Mutations in a minibinder designed against ArdA

The target was the antirestriction protein ArdA from Corynebacterium.

Target sequence: MFTQREAPDTVLEREPGVIVMCEHCYTVDGIDKGKFIKVSEWEEMPTAKEIHEWNGYPITNKCDTAKIFRSYGLPEGYEIEPGNVEAWTGAYDQIGYTLWPAFCRWAEEGVVIEDMDNVPDVATFEEQFCGWWPSFYEYALNLAEDTGLMEDTDPDSPLRTYFDWDSWVSDLAYDYTVTTTDAREGGVFIYRNF

Starting binder sequence: SNLERLKKGVRVLRAEGMSDDEIIAYKMKNDAWYIILDEQFKEENPGATERQFERYLSKYTKEELLEIAEEMVEEAIEEVEEEEEEEEQ

Computed backbone of the complex, before any changes:
Amino acid sequence: MFTQREAPDTVLEREPGVIVMCEHCYTVDGIDKGKFIKVSEWEEMPTAKEIHEWNGYPITNKCDTAKIFRSYGLPEGYEIEPGNVEAWTGAYDQIGYTLWPAFCRWAEEGVVIEDMDNVPDVATFEEQFCGWWPSFYEYALNLAEDTGLMEDTDPDSPLRTYFDWDSWVSDLAYDYTVTTTDAREGGVFIYRNF
Amino acid sequence: SNLERLKKGVRVLRAEGMSDDEIIAYKMKNDAWYIILDEQFKEENPGATERQFERYLSKYTKEELLEIAEEMVEEAIEEVEEEEEEEEQ
Repeated sequence: MFTQREAPDTVLEREPGVIVMCEHCYTVDGIDKGKFIKVSEWEEMPTAKEIHEWNGYPITNKCDTAKIFRSYGLPEGYEIEPGNVEAWTGAYDQIGYTLWPAFCRWAEEGVVIEDMDNVPDVATFEEQFCGWWPSFYEYALNLAEDTGLMEDTDPDSPLRTYFDWDSWVSDLAYDYTVTTTDAREGGVFIYRNF
Repeated sequence: SNLERLKKGVRVLRAEGMSDDEIIAYKMKNDAWYIILDEQFKEENPGATERQFERYLSKYTKEELLEIAEEMVEEAIEEVEEEEEEEEQ
């Protein structure tokens, strides 16, 4: 596939998941030791007893509730709950670690179709995602080459040097959504609006 | 506040016999550093989203994040020690 670049190299990369904690210890005693659980490893909500067994901190009779402290690695506005974890695991398994940031930014732009569990639809993302590029301009030039925009013109024609690429790219951009990445390398994720 | 939450935890861990170095090591394992940074970020940025927090984290290496979290734990330890010394006087 020549339309995508390699994923951005980031300093802190995470699989999607949750942090679970004993509600009593965090809220009342100020204990901040939780457990990160990846969506791919989630089976069911841990009990407070299981959380205490992980962290080695003494359990009391007040430690009766486990709580999801935070979901992470998801698009804004989405949460992992015990009832939808399999749908999130399925989405992550299809998209993969490398493209997951692009999937999340796609879902945040509000152009998405969701499945029955309110998870953004992976098939639609795959149809709309155009890759990670240094800029929309570079994507557009590559698109022009790949679709043969100039194939009916003489390669040596002076008309190729007078083509108004800036105007063509600007008009093309109306059909696309372009987002920044969180990567240190910069660049953009590009999605078609159709 | 996040500092007062950390101080409560420090008092509990000290009552169980942990040294300052053991408390710091405990807080830097099992993603406690992430929770410490998350609470601090939300206190400084009310209404912050997960994305805004993860963008903040992405500005630093993991070693830098651990150092930031460690400094917060050290501040909490220092304040607990000062308060315990005042109570003894």

Every structure and outcome described here was computed, and no binding was measured.

1. I36N was predicted to be neutral, so the starting design remained the reference, the best design so far. Ile36, in the binder's third helix, had rested against target Asp32. Asparagine found no lasting partner, and binder Tyr34 lost touch with target Ile19 and Phe36. A hydrocarbon side chain is an indifferent match for a carboxylate, which may be why the isoleucine was dispensable.

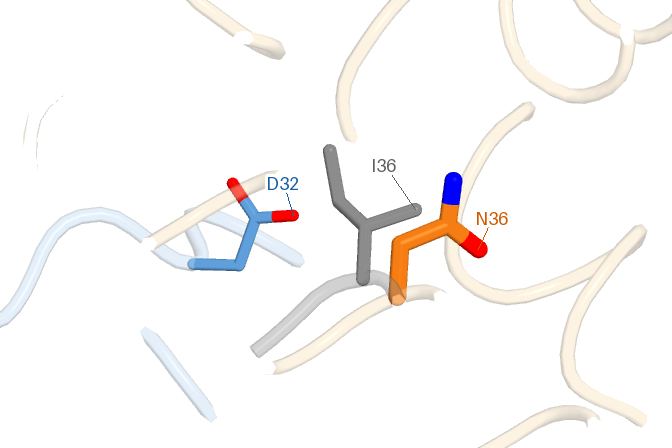
I36N beside target Asp32, with the old side chain in gray, the new one in orange and target residues in blue. Dashes in these pictures mark polar contacts in a single prediction; the description keeps to bonds found in a majority of the models.

2. Y60Q, in a binder loop, was also predicted to be neutral and was not kept. The tyrosine had only grazed target Val11, and glutamine made no stable contact. Elsewhere, target Glu76 gained a backbone hydrogen bond with binder Arg51 but came near the like charge of binder Glu50. The aromatic ring appeared to contribute little.

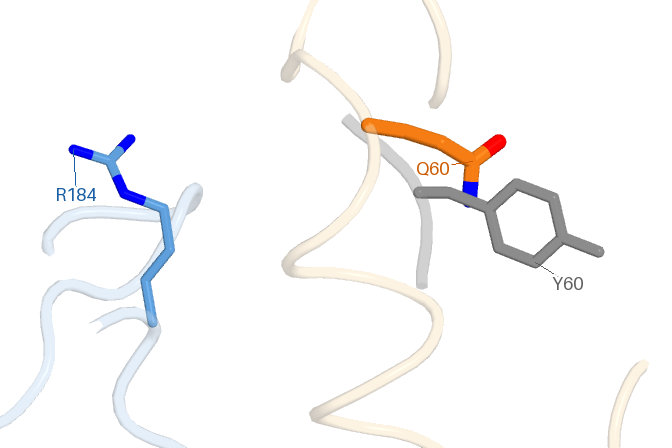
Y60Q, shown with target Arg184.

3. I35M, in the third helix, was predicted to be strongly beneficial, and this variant became the reference. Ile35 had occupied a largely hydrophobic patch formed by target Ile19, Met21, Asp32 and Phe69. Methionine kept these partners and also reached target Tyr26. Nearby, binder Asp31 gained a hydrogen bond to the backbone of target Phe36, and binder Tyr34 and Asp38 both engaged target Tyr72, although Tyr34 left Phe36. The longer, unbranched side chain probably fitted the patch better and let its neighbours settle.

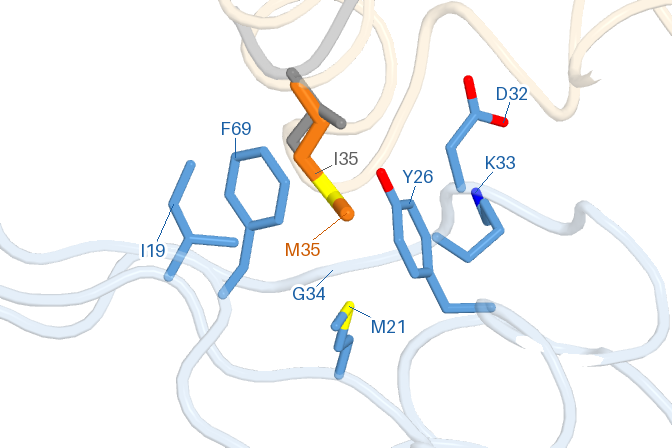
I35M among target Ile19, Met21, Tyr26, Asp32 and Phe69.

4. For A32R, the predicted effect was strongly deleterious, and the mutation was discarded. Ala32, at the start of the third helix, had lain against target Asp32. Arginine could in principle pair with that acid, but the variant could not be placed reliably on the target, so its contacts were unknown. Lack of room for the long side chain was a plausible cause.

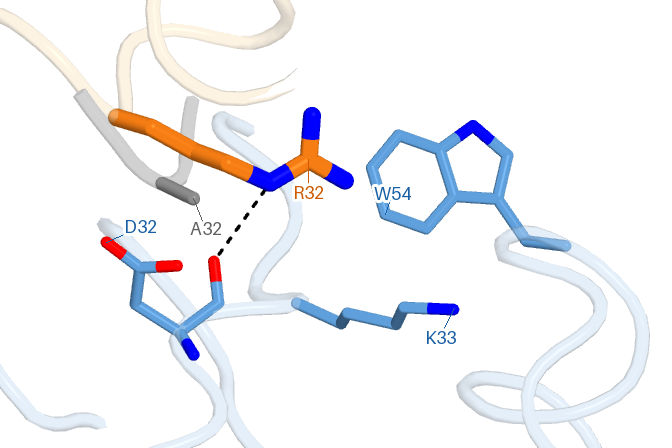
A32R with target Asp32, Lys33 and Trp54.

5. D38E was predicted to be strongly deleterious, leaving the reference unchanged. From the third helix, Asp38 had touched target Phe69, Arg70 and Tyr72, forming a salt bridge with the arginine and a hydrogen bond with the tyrosine. Glutamate retained only the salt bridge, and binder Asn30 also parted from target Asn55. Since the charge was the same, the extra methylene presumably put the carboxylate out of position to serve Arg70 and Tyr72 together.

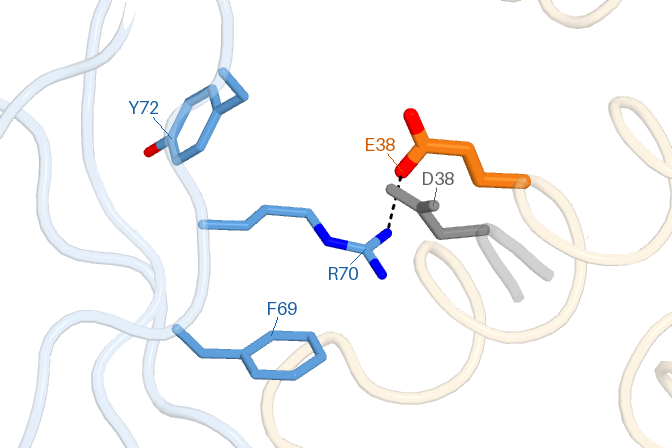
D38E facing target Phe69, Arg70 and Tyr72.

6. N30Y, in the loop before the third helix, was predicted to be markedly deleterious and was dropped. Asn30 had made hydrogen bonds to target Asn55 and the backbone of target Trp54. Tyrosine gave these up and leaned on target Lys33. Despite some new contacts elsewhere, binder Met35 lost target Asp32 and Phe69, suggesting that replacing the small amide with a ring also disturbed the adjoining helix.

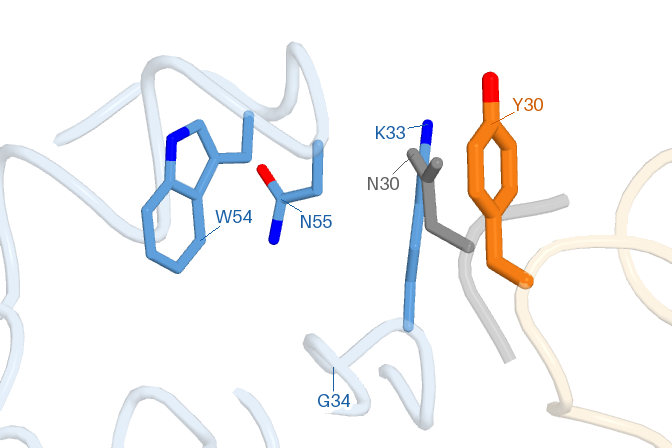
N30Y near target Lys33, Gly34, Trp54 and Asn55.

7. Y26F, in the binder's second helix, was predicted to be beneficial and joined I35M in the reference. The tyrosine had lain against target Lys33 and Tyr57, with a backbone hydrogen bond to Lys33. Phenylalanine preserved all of this and added target Ile31, while the backbones of binder Gly9 and target Asp29 formed a hydrogen bond. Without its hydroxyl, the ring seemed better suited to this nonpolar surface.

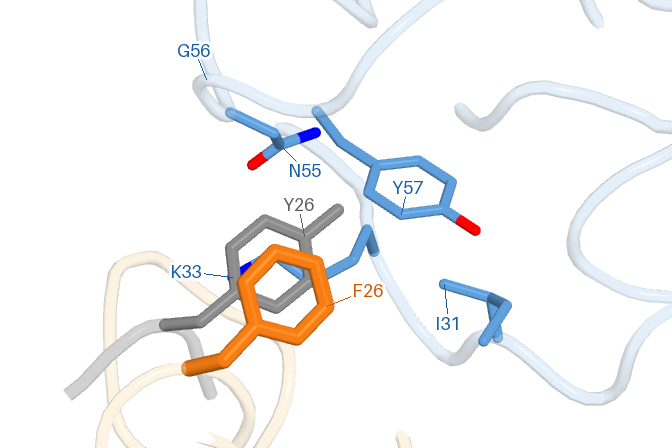
Binder mutation Y26F with target Ile31, Lys33 and Tyr57.

8. The prediction for V12T was neutral, and valine was retained. Val12, in the first helix, had contacted target Asp29 and Ile31. Threonine, of similar shape, kept both and made a hydrogen bond to the Asp29 backbone, but the bond from binder Gly9 to that residue disappeared. One polar interaction may simply have replaced the other.

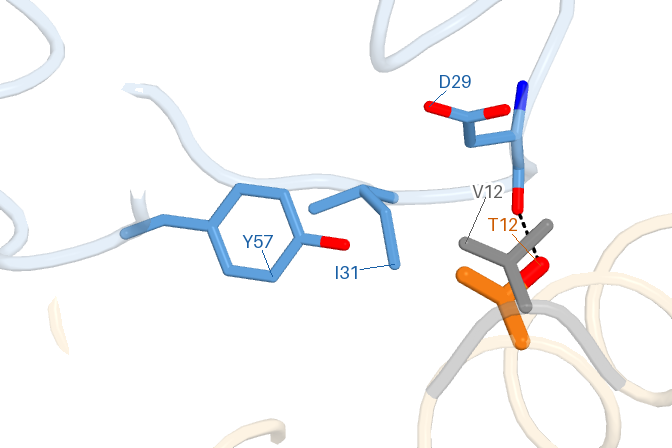
V12T beside target Asp29, Ile31 and Tyr57.

9. E16F, further along the first helix, was predicted to be strongly deleterious and was not adopted. Glu16 had both rested against target Tyr57 and formed a hydrogen bond with it. Phenylalanine met target Pro58 instead, and binder Phe26 lost target Ile31. The polar link to Tyr57 was apparently worth more than the packing gained here and elsewhere.

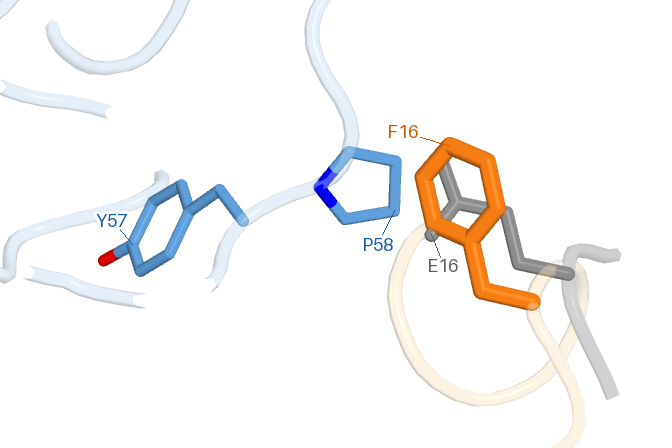
E16F with target Tyr57 and Pro58.

10. E54Q was predicted to be neutral, and the reference stood. In the fourth helix, Glu54 had made a hydrogen bond to the backbone of target Gly73, whereas glutamine merely brushed target Tyr72. Binder Met35 and Phe53 lost contact with target Met21 and Tyr72, respectively. Either these losses mattered little or a new backbone hydrogen bond between binder Glu50 and target Glu76 offset them.

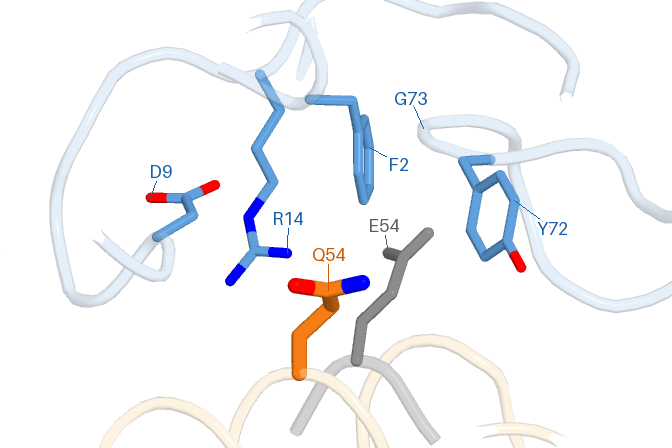
E54Q with target residues including Arg14, Tyr72 and Gly73.

11. A32H was predicted to be deleterious and was set aside. Histidine kept alanine's contact with target Asp32 and added target Lys33, so the contacts alone did not explain the decline. Together with A32R, the result suggested that the start of the third helix lay too close to the target to hold a large residue comfortably.

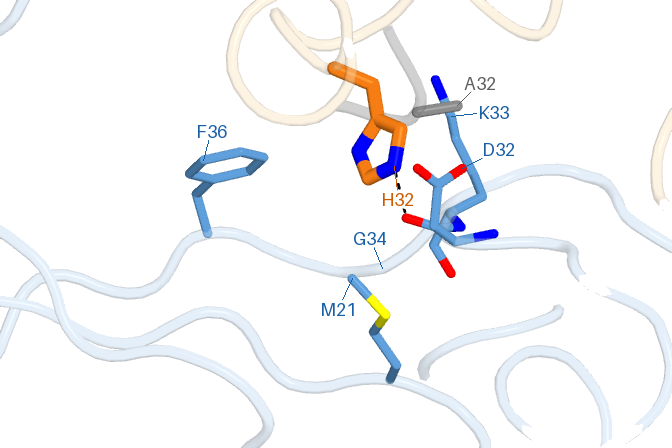
A32H near target Asp32, Lys33, Gly34 and Phe36.

12. R51E, in the fourth helix, had a strongly deleterious predicted effect and was rejected. Arg51 had stretched across target Pro75, Glu76 and Glu108, forming a salt bridge with Glu108 despite the nearby positive charge of target Arg105. Glutamate lost these contacts and brought a negative charge close to target Glu108 and Asp182. Attraction had probably turned into repulsion on this mostly acidic surface.

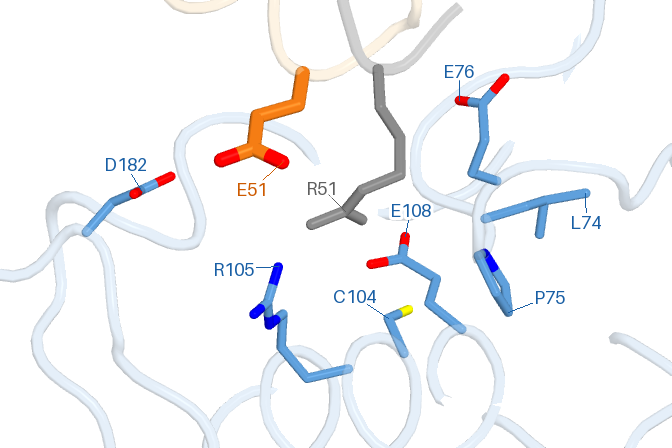
R51E facing target Pro75, Glu76, Arg105, Glu108 and Asp182.

13. R51M was likewise predicted to be strongly deleterious, so arginine stayed. Methionine could form no salt bridge and only skimmed target Leu74, Glu108 and Asp182. Further away, backbone hydrogen bonds were lost from binder Phe26 and Lys29 to target Lys33, and from binder Asp31 to target Phe36. Because an uncharged residue also fared poorly, repulsion was unlikely to be the whole explanation for R51E: arginine itself seemed to contribute.

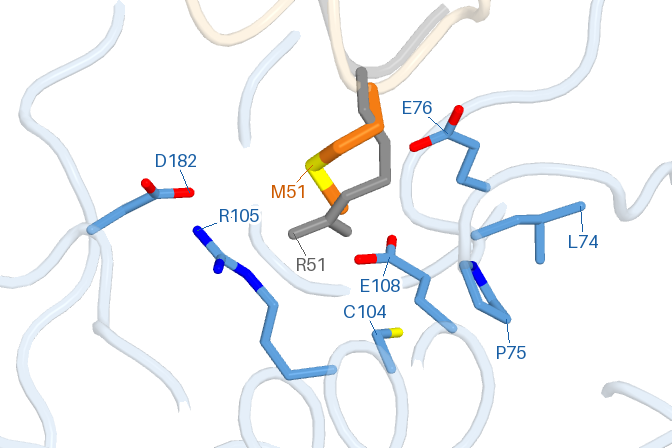
R51M facing target Leu74, Glu76, Glu108 and Asp182.

14. M35I, a return to the starting residue, was predicted to be strongly deleterious, and methionine was kept. Isoleucine still touched target Ile19, Met21, Asp32 and Phe69 but fell short of target Tyr26 and Lys33. The hydrogen bonds from binder Gly9 and Asp31 to the target backbone also vanished. This mirrored variant 3 and indicated that methionine's reach still mattered with Phe26 present in the binder.

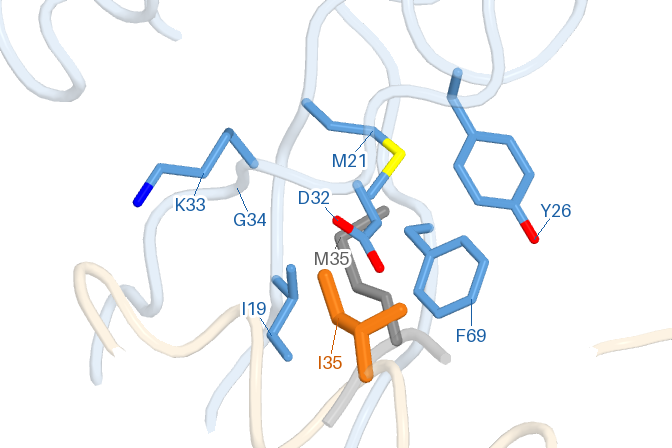
M35I among target Ile19, Met21, Tyr26, Asp32, Lys33 and Phe69.

15. A32M was predicted to be highly deleterious and was not carried forward. Where alanine had touched only target Asp32, methionine spread to Lys33 and Gly34 as well. However, binder Met35 lost target Tyr26 and Asp32, and binder Asp31 lost its hydrogen bond to target Phe36. Charged, aromatic and aliphatic replacements had now all done worse than alanine, pointing to size as the likely common cause.

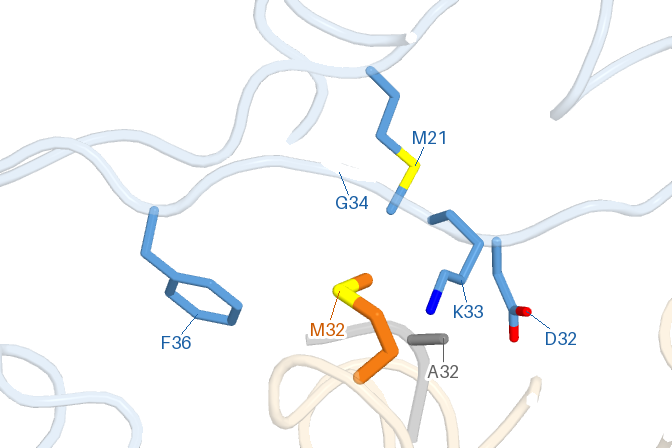
A32M near target Asp32, Lys33, Gly34 and Phe36.

16. E50N, at the start of the fourth helix, was predicted to be beneficial, and the variant became the reference. Glu50 had lain against target Arg70 and Tyr72, with a salt bridge to the arginine. Asparagine gave up Arg70, kept Tyr72 and formed a hydrogen bond to the backbone of target Ser71. A short, neutral amide may have suited this strand better, particularly as binder Asp38 already offered Arg70 a countercharge.

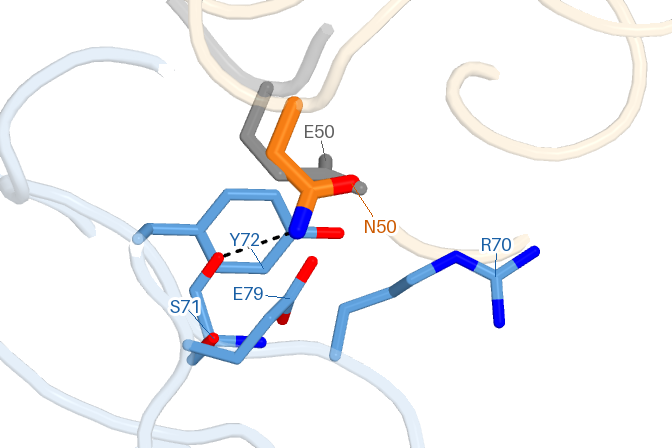
E50N beside target Arg70, Ser71, Tyr72 and Glu79.

The best design overall was Y26F/I35M/E50N, whose mutations together were predicted to be strongly beneficial relative to the start.

Final binder sequence: SNLERLKKGVRVLRAEGMSDDEIIAFKMKNDAWYMILDEQFKEENPGATNRQFERYLSKYTKEELLEIAEEMVEEAIEEVEEEEEEEEQ

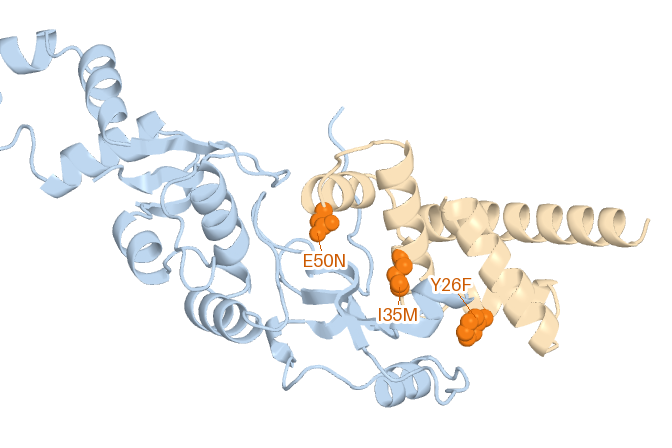
The whole final complex, with the target in pale blue, the binder in pale orange and the side chains of Y26F/I35M/E50N as orange spheres.

Against ArdA, the predictions favored nonpolar side chains of a particular shape: a flexible methionine at binder position 35, reaching across target Ile19, Met21, Tyr26 and Phe69, and phenylalanine at position 26, against target Ile31, Lys33 and Tyr57. Around these they favored closely matched polar residues on the binder: Glu16 for target Tyr57, Asn30 for target Asn55, the short Asp38 for target Arg70 and Tyr72, Asn50 for the backbone of target Ser71, and the positive Arg51 for target Glu108.

Binder positions 12, 36, 54 and 60 each tolerated the one polar replacement tried, without predicted gain. The changes to avoid were bulk in place of Ala32, rings in place of the hydrogen-bonding groups at 16 and 30, the branched isoleucine at 35, a longer acid at 38, and loss of the arginine at 51.